Engineer: What surface does this nanobody cover on its target, the tRNA-specific adenosine deaminase from Alphaproteobacteria?

Analyst: It lies over a largely nonpolar patch formed by a helix near the N terminus, neighbouring β-strands and part of another helix. Every structure and effect here is a prediction, and none rests on a binding measurement.

Engineer: The target sequence is: MTAPSFMDLALKAAEMAGKSGEVPIGCVIVLNNEVVATAGNRTLTDRDPTAHAEILAIRQATSAVGSERLIDCDLYVTLEPCTMCAGAISLARIRRLYYGAADPKGGAVESGVRFFASKTCHHVPEVYSAVGETEAATLLRDFFKARR

The starting nanobody is: DVQLVESGGGLVQAGGSLRVSCAASGRTHILITFGWFRQAPGKEREFVAAILPVFDLTYYADSVKGRFTISRDSAKNTVYLQMNSLKPEDTAVYYCAAAKYWNVDNGLRPSSFHYWGQGTQVTVSS

Numbering runs sequentially along each chain, without an antibody scheme, and every mutation is in the binder. We begin with Ile30→Asn in CDR1, where the isoleucine rests against the target's Ser63 and Ala64. What happens?

Analyst: Against the starting design, our reference until something beats it, the predicted effect is strongly negative. The variant has no reliable placement on the target, perhaps because this version of the binder depends on that nonpolar contact.

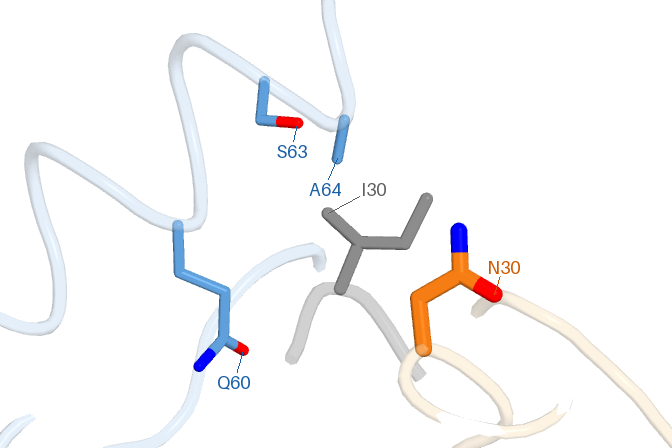
Ile30→Asn near the target's Gln60, Ser63 and Ala64, with the old side chain gray, the new one orange and target residues blue. The close-ups each come from a single predicted structure, whose polar contacts are dashed; a bond that most other predictions lack is treated as absent in the text.

Engineer: What about Asp56→Gly + Val104→Pro? Asp56 in CDR2 lies against the target's Met16, and Val104 in CDR3 against its Ala3.

Analyst: The pair is predicted to be highly beneficial and becomes the reference. Gly56 only grazes Met16, while Pro104 meets the target's Phe6. The binder's Val54 gains contact with Ala39, and its Asn103 leaves Glu34. Removing a charge beside methionine and setting proline against an aromatic ring could both help, but their shares cannot be separated.

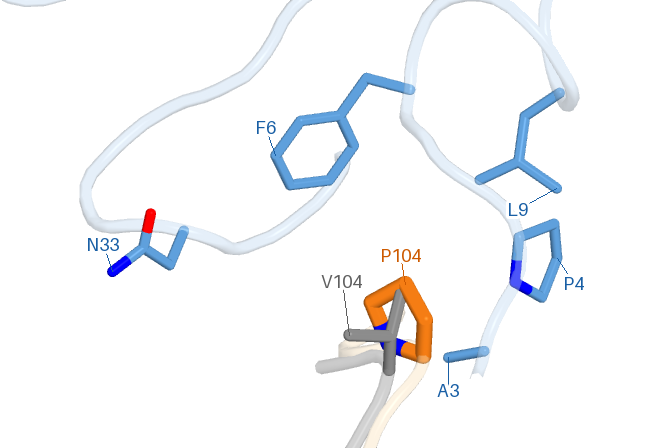
Val104→Pro with the target's Ala3, Pro4, Phe6, Leu9 and Asn33.

Engineer: Gly56 now hardly reaches the target's Met16. How does Gly56→Arg fare?

Analyst: The predicted effect is negative. Arginine contacts Met16 but brings its positive charge near the target's Lys19, and the binder's Ile32 and Val54 lose contacts along Ala37 to Ala39. Repulsion may contribute, as may the added bulk.

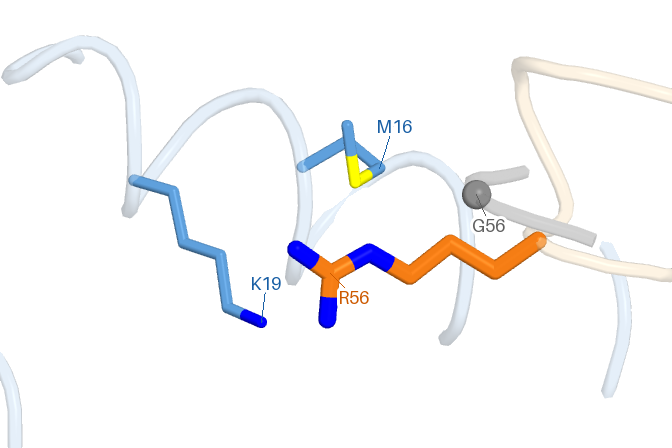
Gly56→Arg beside the target's Met16 and Lys19.

Engineer: Take His29→Tyr + Phe55→Arg. His29 in CDR1 hydrogen-bonds to the target's Gln60 and Ser63, while Phe55 in CDR2 sits among its Leu9, Lys12, Ala13, Val28 and Thr38.

Analyst: This is predicted to be severely deleterious, with no dependable binding arrangement. A charge in that mostly nonpolar pocket is a plausible cause, although the histidine changes too.

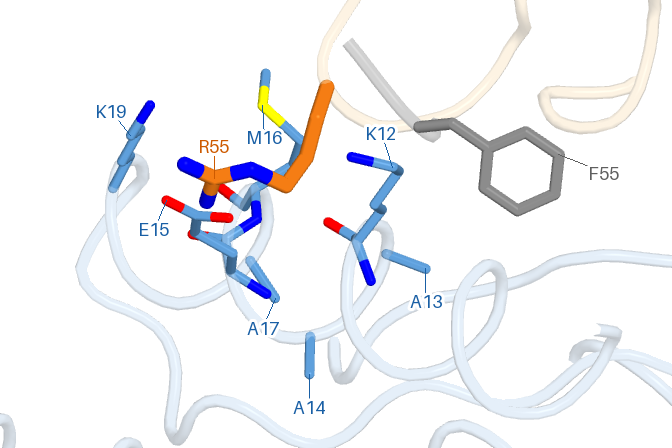
Phe55→Arg, overlaid on the earlier design's pose, along the target helix from Lys12 to Lys19.

Engineer: And Leu31→Asp + Tyr101→Asp? Leu31 in CDR1 just brushes the target's Gln60. Tyr101 in CDR3 contacts Val36 and Ala64 and hydrogen-bonds to the Ala64 backbone.

Analyst: The predicted effect is strongly negative, and the binder's position becomes uncertain. Two new carboxylates may be costly here, one being near the target's Glu34, but neither is examined alone.

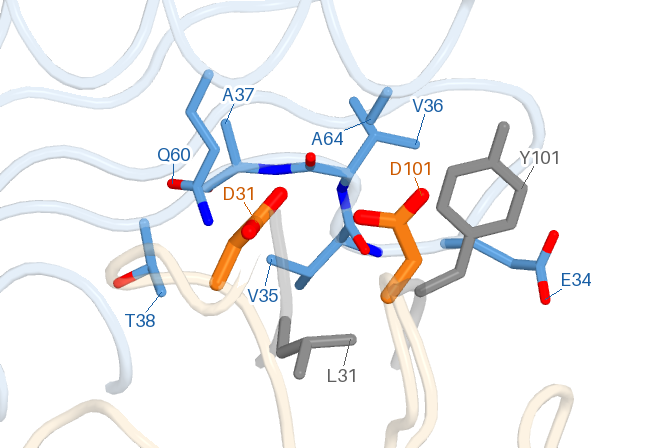
Leu31→Asp + Tyr101→Asp, overlaid on the earlier design's pose, with the target's Glu34 to Thr38, Gln60 and Ala64.

Engineer: Trp102 in CDR3 leans on the target's Val35, and their backbones share a hydrogen bond. What does Trp102→Phe do?

Analyst: It is predicted to be beneficial, so the reference now includes Phe102. The backbone bond survives, the ring contacts the target's Leu9, and the binder's Pro104 picks up Pro4. The smaller ring probably fits better between helix and strand.

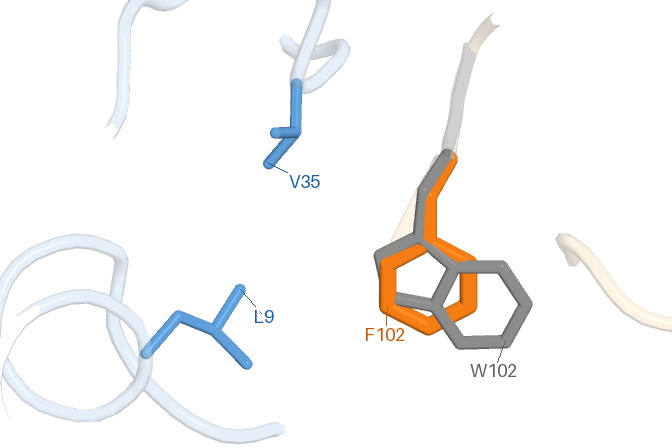
Trp102→Phe with the target's Leu9 and Val35.

Engineer: Consider Ile30→Asn + Phe102→Trp. Ile30 still meets the target's Ser63 and Ala64, and Phe102 has its Leu9 contact and the Val35 backbone bond.

Analyst: Together they have a large negative predicted effect. Tryptophan trades Leu9 for contact with Val35. Asn30 hydrogen-bonds to Ser63, but the binder's Arg27 and His29 lose their bonds to that serine. Undoing the previous gain likely explains part of the drop, and disturbing CDR1 may add to it.

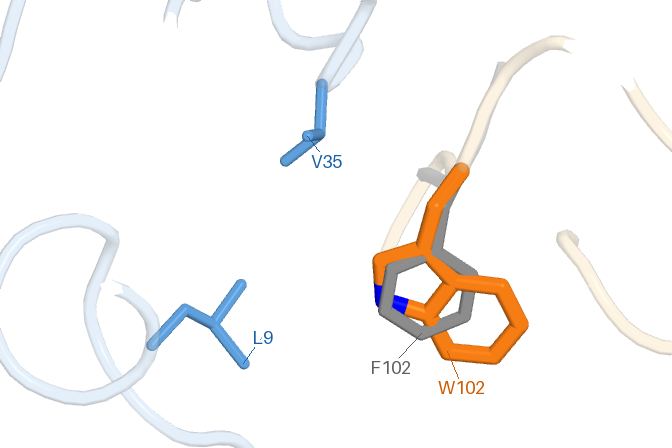
Phe102→Trp with the target's Leu9 and Val35.

Engineer: How about Ile30→Asn + Val54→Ala? Ile30 has those same contacts, and Val54 in CDR2 touches the target's Ala13, Thr38 and Ala39.

Analyst: This combination is predicted to be beneficial, and both mutations pass into the reference. Asn30 has no lasting target contact, Ala54 only skims Lys12, Ala13, Met16 and Thr38, and the binder's Arg27 and His29 lose hydrogen bonds to Ser63 and Gln60. The contacts do not explain the gain. Alanine might relieve crowding, but it is never tested alone, and the effect of Asn30 seems to depend on its context.

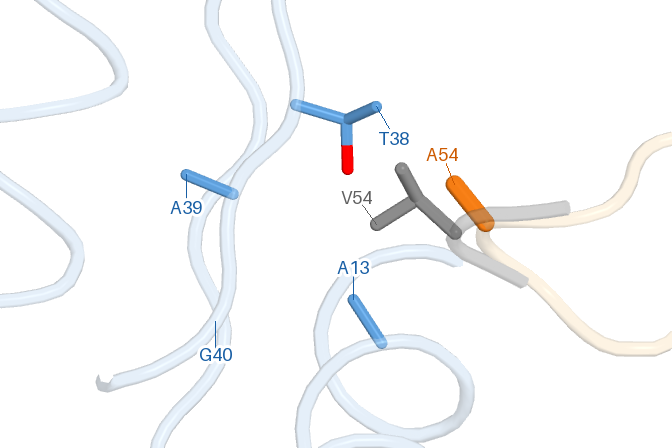
Val54→Ala with the target's Ala13, Thr38, Ala39 and Gly40.

Engineer: Pro53 in CDR2 makes only glancing contact with the target's Met16. What comes of Pro53→Val?

Analyst: The predicted effect is strongly negative, although valine touches Met16 just as lightly. With contacts offering no explanation, I suspect proline's constrained backbone shapes the loop that presents Phe55.

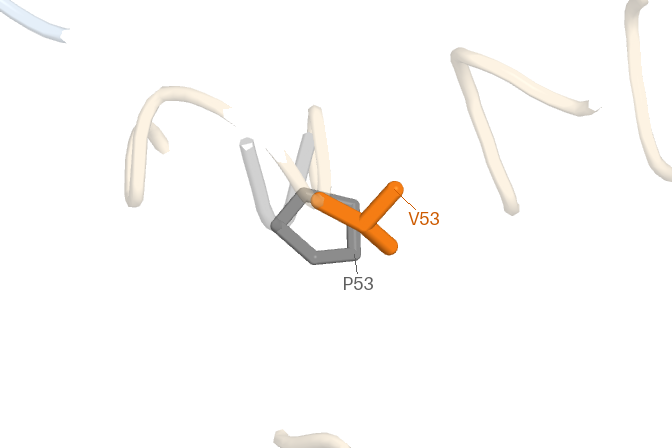
Pro53→Val, with no target residue close enough to be drawn.

Engineer: Then Phe55→Val, where the ring contacts the target's Leu9, Lys12, Ala13, Val28 and Thr38?

Analyst: That is predicted to be highly deleterious. Valine keeps four of those neighbours but falls short of Val28. In CDR3, Phe102 also loses Leu9 and Pro104 loses Pro4. Being nonpolar appears insufficient without the size to fill the pocket.

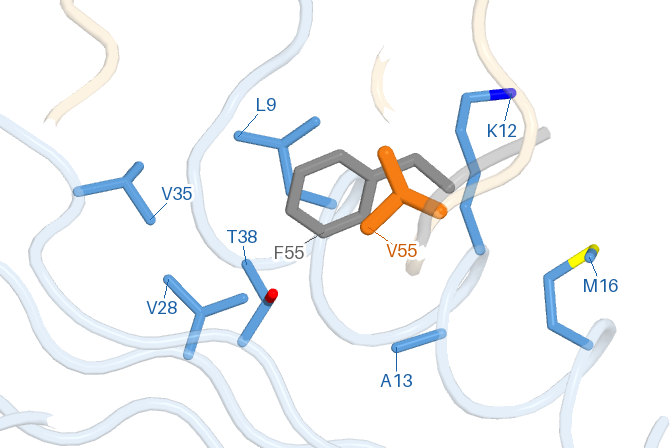
Phe55→Val among the target's Leu9, Lys12, Ala13, Val28 and Thr38.

Engineer: Suppose we use Phe55→Leu + Leu57→Phe. Phe55 occupies that pocket, and Leu57, also in CDR2, lies along the target's Lys12.

Analyst: The swap has a strongly negative predicted effect. Leu55 misses Lys12 and Val28, while Phe57 contacts Leu9 and Lys12. Despite small gains elsewhere, the same two CDR3 contacts disappear. The resemblance to the valine variant suggests that a ring at 57 cannot replace one at 55, though either mutation could contribute.

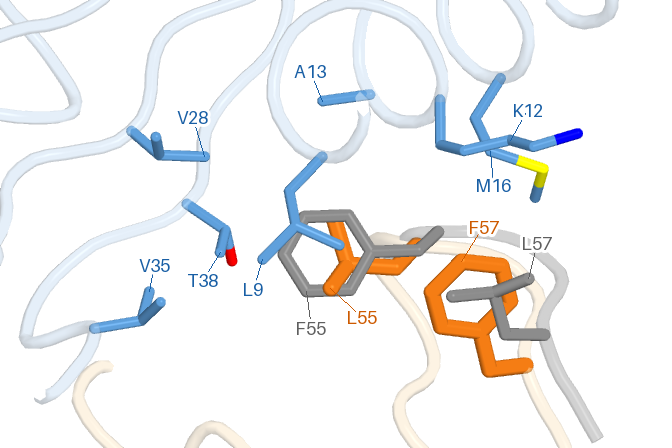
Phe55→Leu + Leu57→Phe with the target's Leu9, Lys12, Ala13, Val28 and Thr38.

Engineer: What of Ala54→Phe + Phe102→Lys? Ala54 skims the target's Lys12, Ala13, Met16 and Thr38, while Phe102 contacts Leu9 and bonds to the Val35 backbone.

Analyst: They are predicted to be severely deleterious, leaving no trustworthy model of the complex. Crowding at 54, a charge beside Leu9, or both could be responsible.

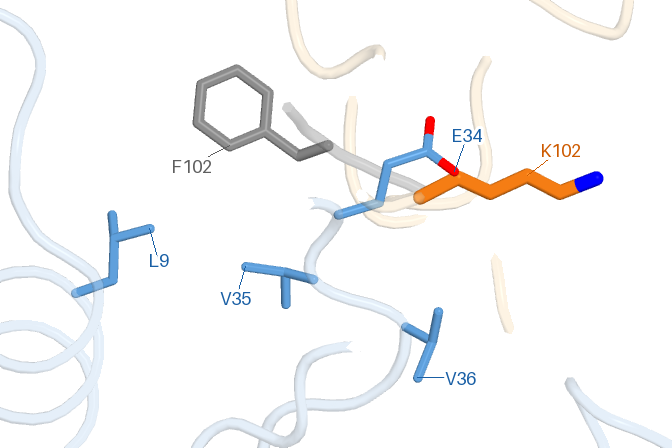
Phe102→Lys, overlaid on the earlier design's pose, with the target's Leu9, Glu34, Val35 and Val36.

Engineer: How does Leu57→Lys turn out, given that the leucine rests on the target's Lys12?

Analyst: The predicted effect is large and negative. Lys57 leaves Lys12 and only grazes Leu9, although the binder's Ala54 settles against Thr38. Leucine probably covers the hydrocarbon stem of Lys12, whereas another lysine brings a like charge.

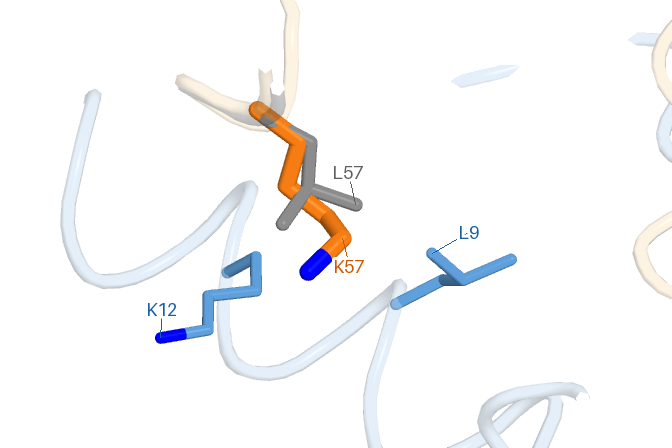
Leu57→Lys with the target's Leu9 and Lys12.

Engineer: Now Phe102→Thr + Asp105→Tyr. Phe102 touches the target's Leu9 and bonds to Val35, and Asp105 in CDR3 hydrogen-bonds to its Asn33.

Analyst: This round is predicted to be highly deleterious. Thr102 keeps the backbone bond but loses Leu9. Tyr105 gives up Asn33 to contact Ala3 and Pro4, bonding to the latter's backbone, and the binder's Pro104 shifts from Pro4 to Leu9. The new contacts apparently cannot offset the lost ring, the lost Asn33 bond, or both.

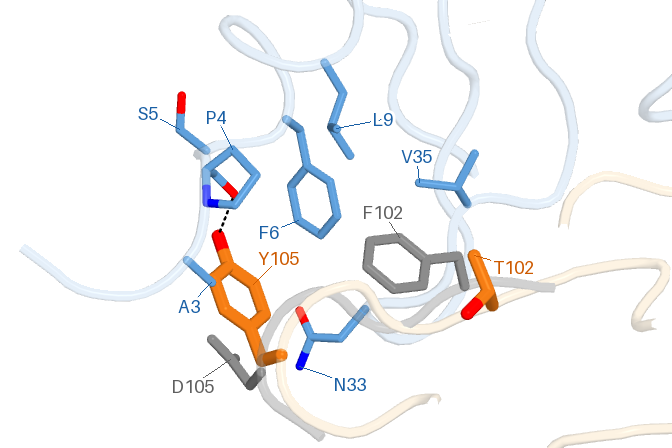
Phe102→Thr + Asp105→Tyr with the target's Ala3, Pro4, Leu9, Asn33 and Val35.

Engineer: Tyr101 currently lies against the target's Glu34 and Val36 and bonds to the Ala64 backbone. What does Tyr101→Ser change?

Analyst: It is predicted to be neutral, and the reference keeps tyrosine. Serine contacts Glu34 and hydrogen-bonds to it, while the binder's Asn30 gains a bond to Ser63. These may compensate for the lost contacts, so the ring seems dispensable.

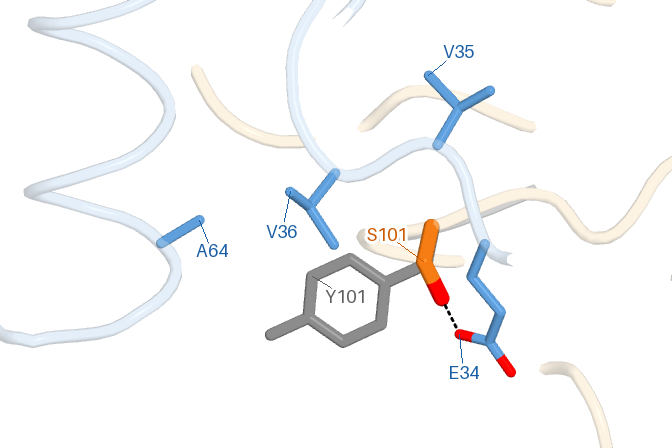
Tyr101→Ser with the target's Glu34, Val35, Val36 and Ala64.

Engineer: And Tyr101→Lys + Phe102→Val? The tyrosine meets the target's Glu34, Val36 and Ala64, and the phenylalanine its Leu9 and Val35.

Analyst: Here the predicted effect is strongly negative. Lys101 retains Glu34 and Val36 but not the Ala64 bond. Val102 keeps its backbone bond without reaching Leu9, and Pro104 loses Pro4. Since 101 tolerates serine, I suspect the missing ring at 102, but lysine cannot be cleared.

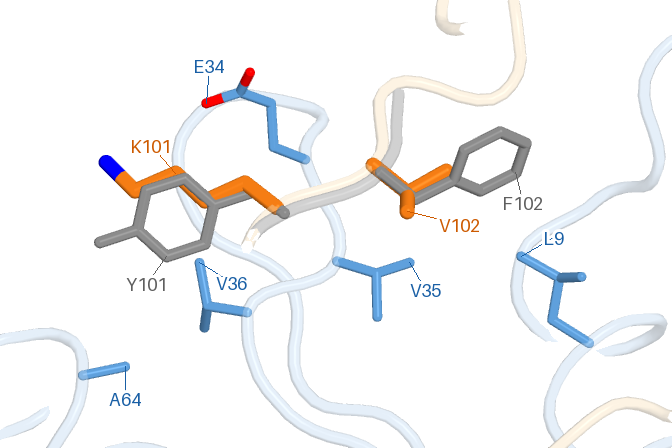
Tyr101→Lys + Phe102→Val with the target's Leu9, Glu34, Val35, Val36 and Ala64.

Engineer: What happens with Gly56→Phe, where glycine is only just in reach of the target's Met16?

Analyst: It is predicted to be deleterious, even though the ring lies against Met16. Uncharged phenylalanine fares poorly as arginine does, which suggests that the loop prefers glycine's small size or backbone freedom.

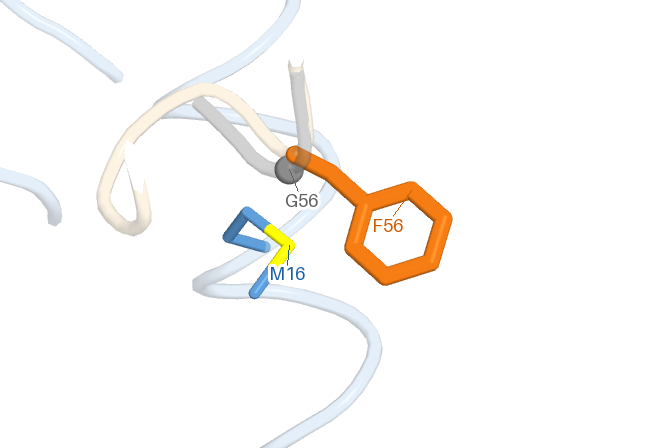
Gly56→Phe beside the target's Met16.

Engineer: And Pro53→Ala, replacing the proline that brushes the target's Met16?

Analyst: The predicted effect is negative, though milder than with valine. The faint Met16 contact persists, so loop shape is again my inference, with alanine perhaps easier to accommodate than branched valine.

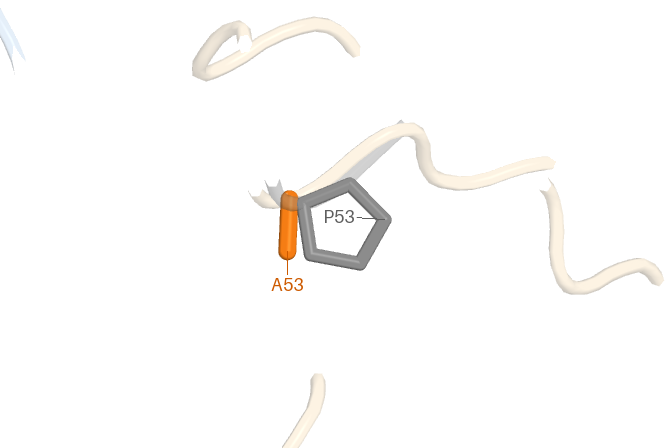
Pro53→Ala, with no target residue near enough to be drawn.

Engineer: Which design comes out best overall?

Analyst: The reference from round eight, carrying Ile30→Asn + Val54→Ala + Asp56→Gly + Trp102→Phe + Val104→Pro. Its predicted advantage over the start is large, and its interface is modelled with confidence.

Its sequence is: DVQLVESGGGLVQAGGSLRVSCAASGRTHNLITFGWFRQAPGKEREFVAAILPAFGLTYYADSVKGRFTISRDSAKNTVYLQMNSLKPEDTAVYYCAAAKYFNPDNGLRPSSFHYWGQGTQVTVSS

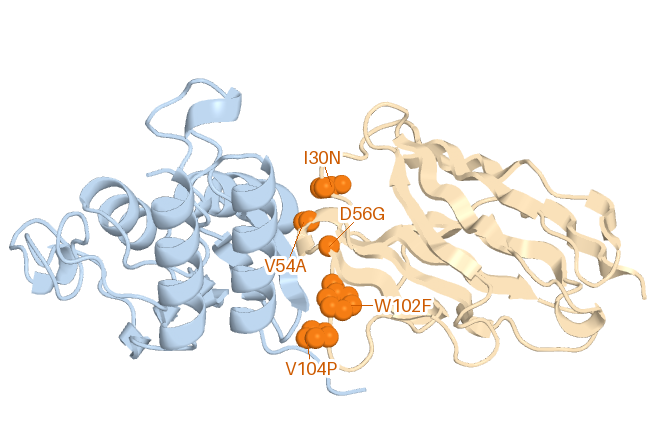
The whole final complex, with the target pale blue, the binder pale orange and side chains that differ from the start as orange spheres.

Engineer: So what does this target want from a binder?

Analyst: The predictions favor two phenylalanines around the target's Leu9. The binder's Phe55 fills the pocket reaching to Val28, and Phe102 meets Leu9 while its backbone bonds to Val35. Nonpolar support comes from Leu57 on the target's Lys12, Ile32 on Val35 and Val36, and Pro104 on Pro4 and Phe6, while Asn103 and Asp105 hydrogen-bond to its Asn33.

In CDR2 they favor proline at 53, glycine at 56 and probably a small residue at 54. Position 101 accepts tyrosine or serine, and asparagine at 30 appears in a gain only alongside Ala54. The predictions argue against shrinking either phenylalanine, enlarging 102 to tryptophan, adding bulk at 56, or placing positive charge near the target's Lys12 and Lys19.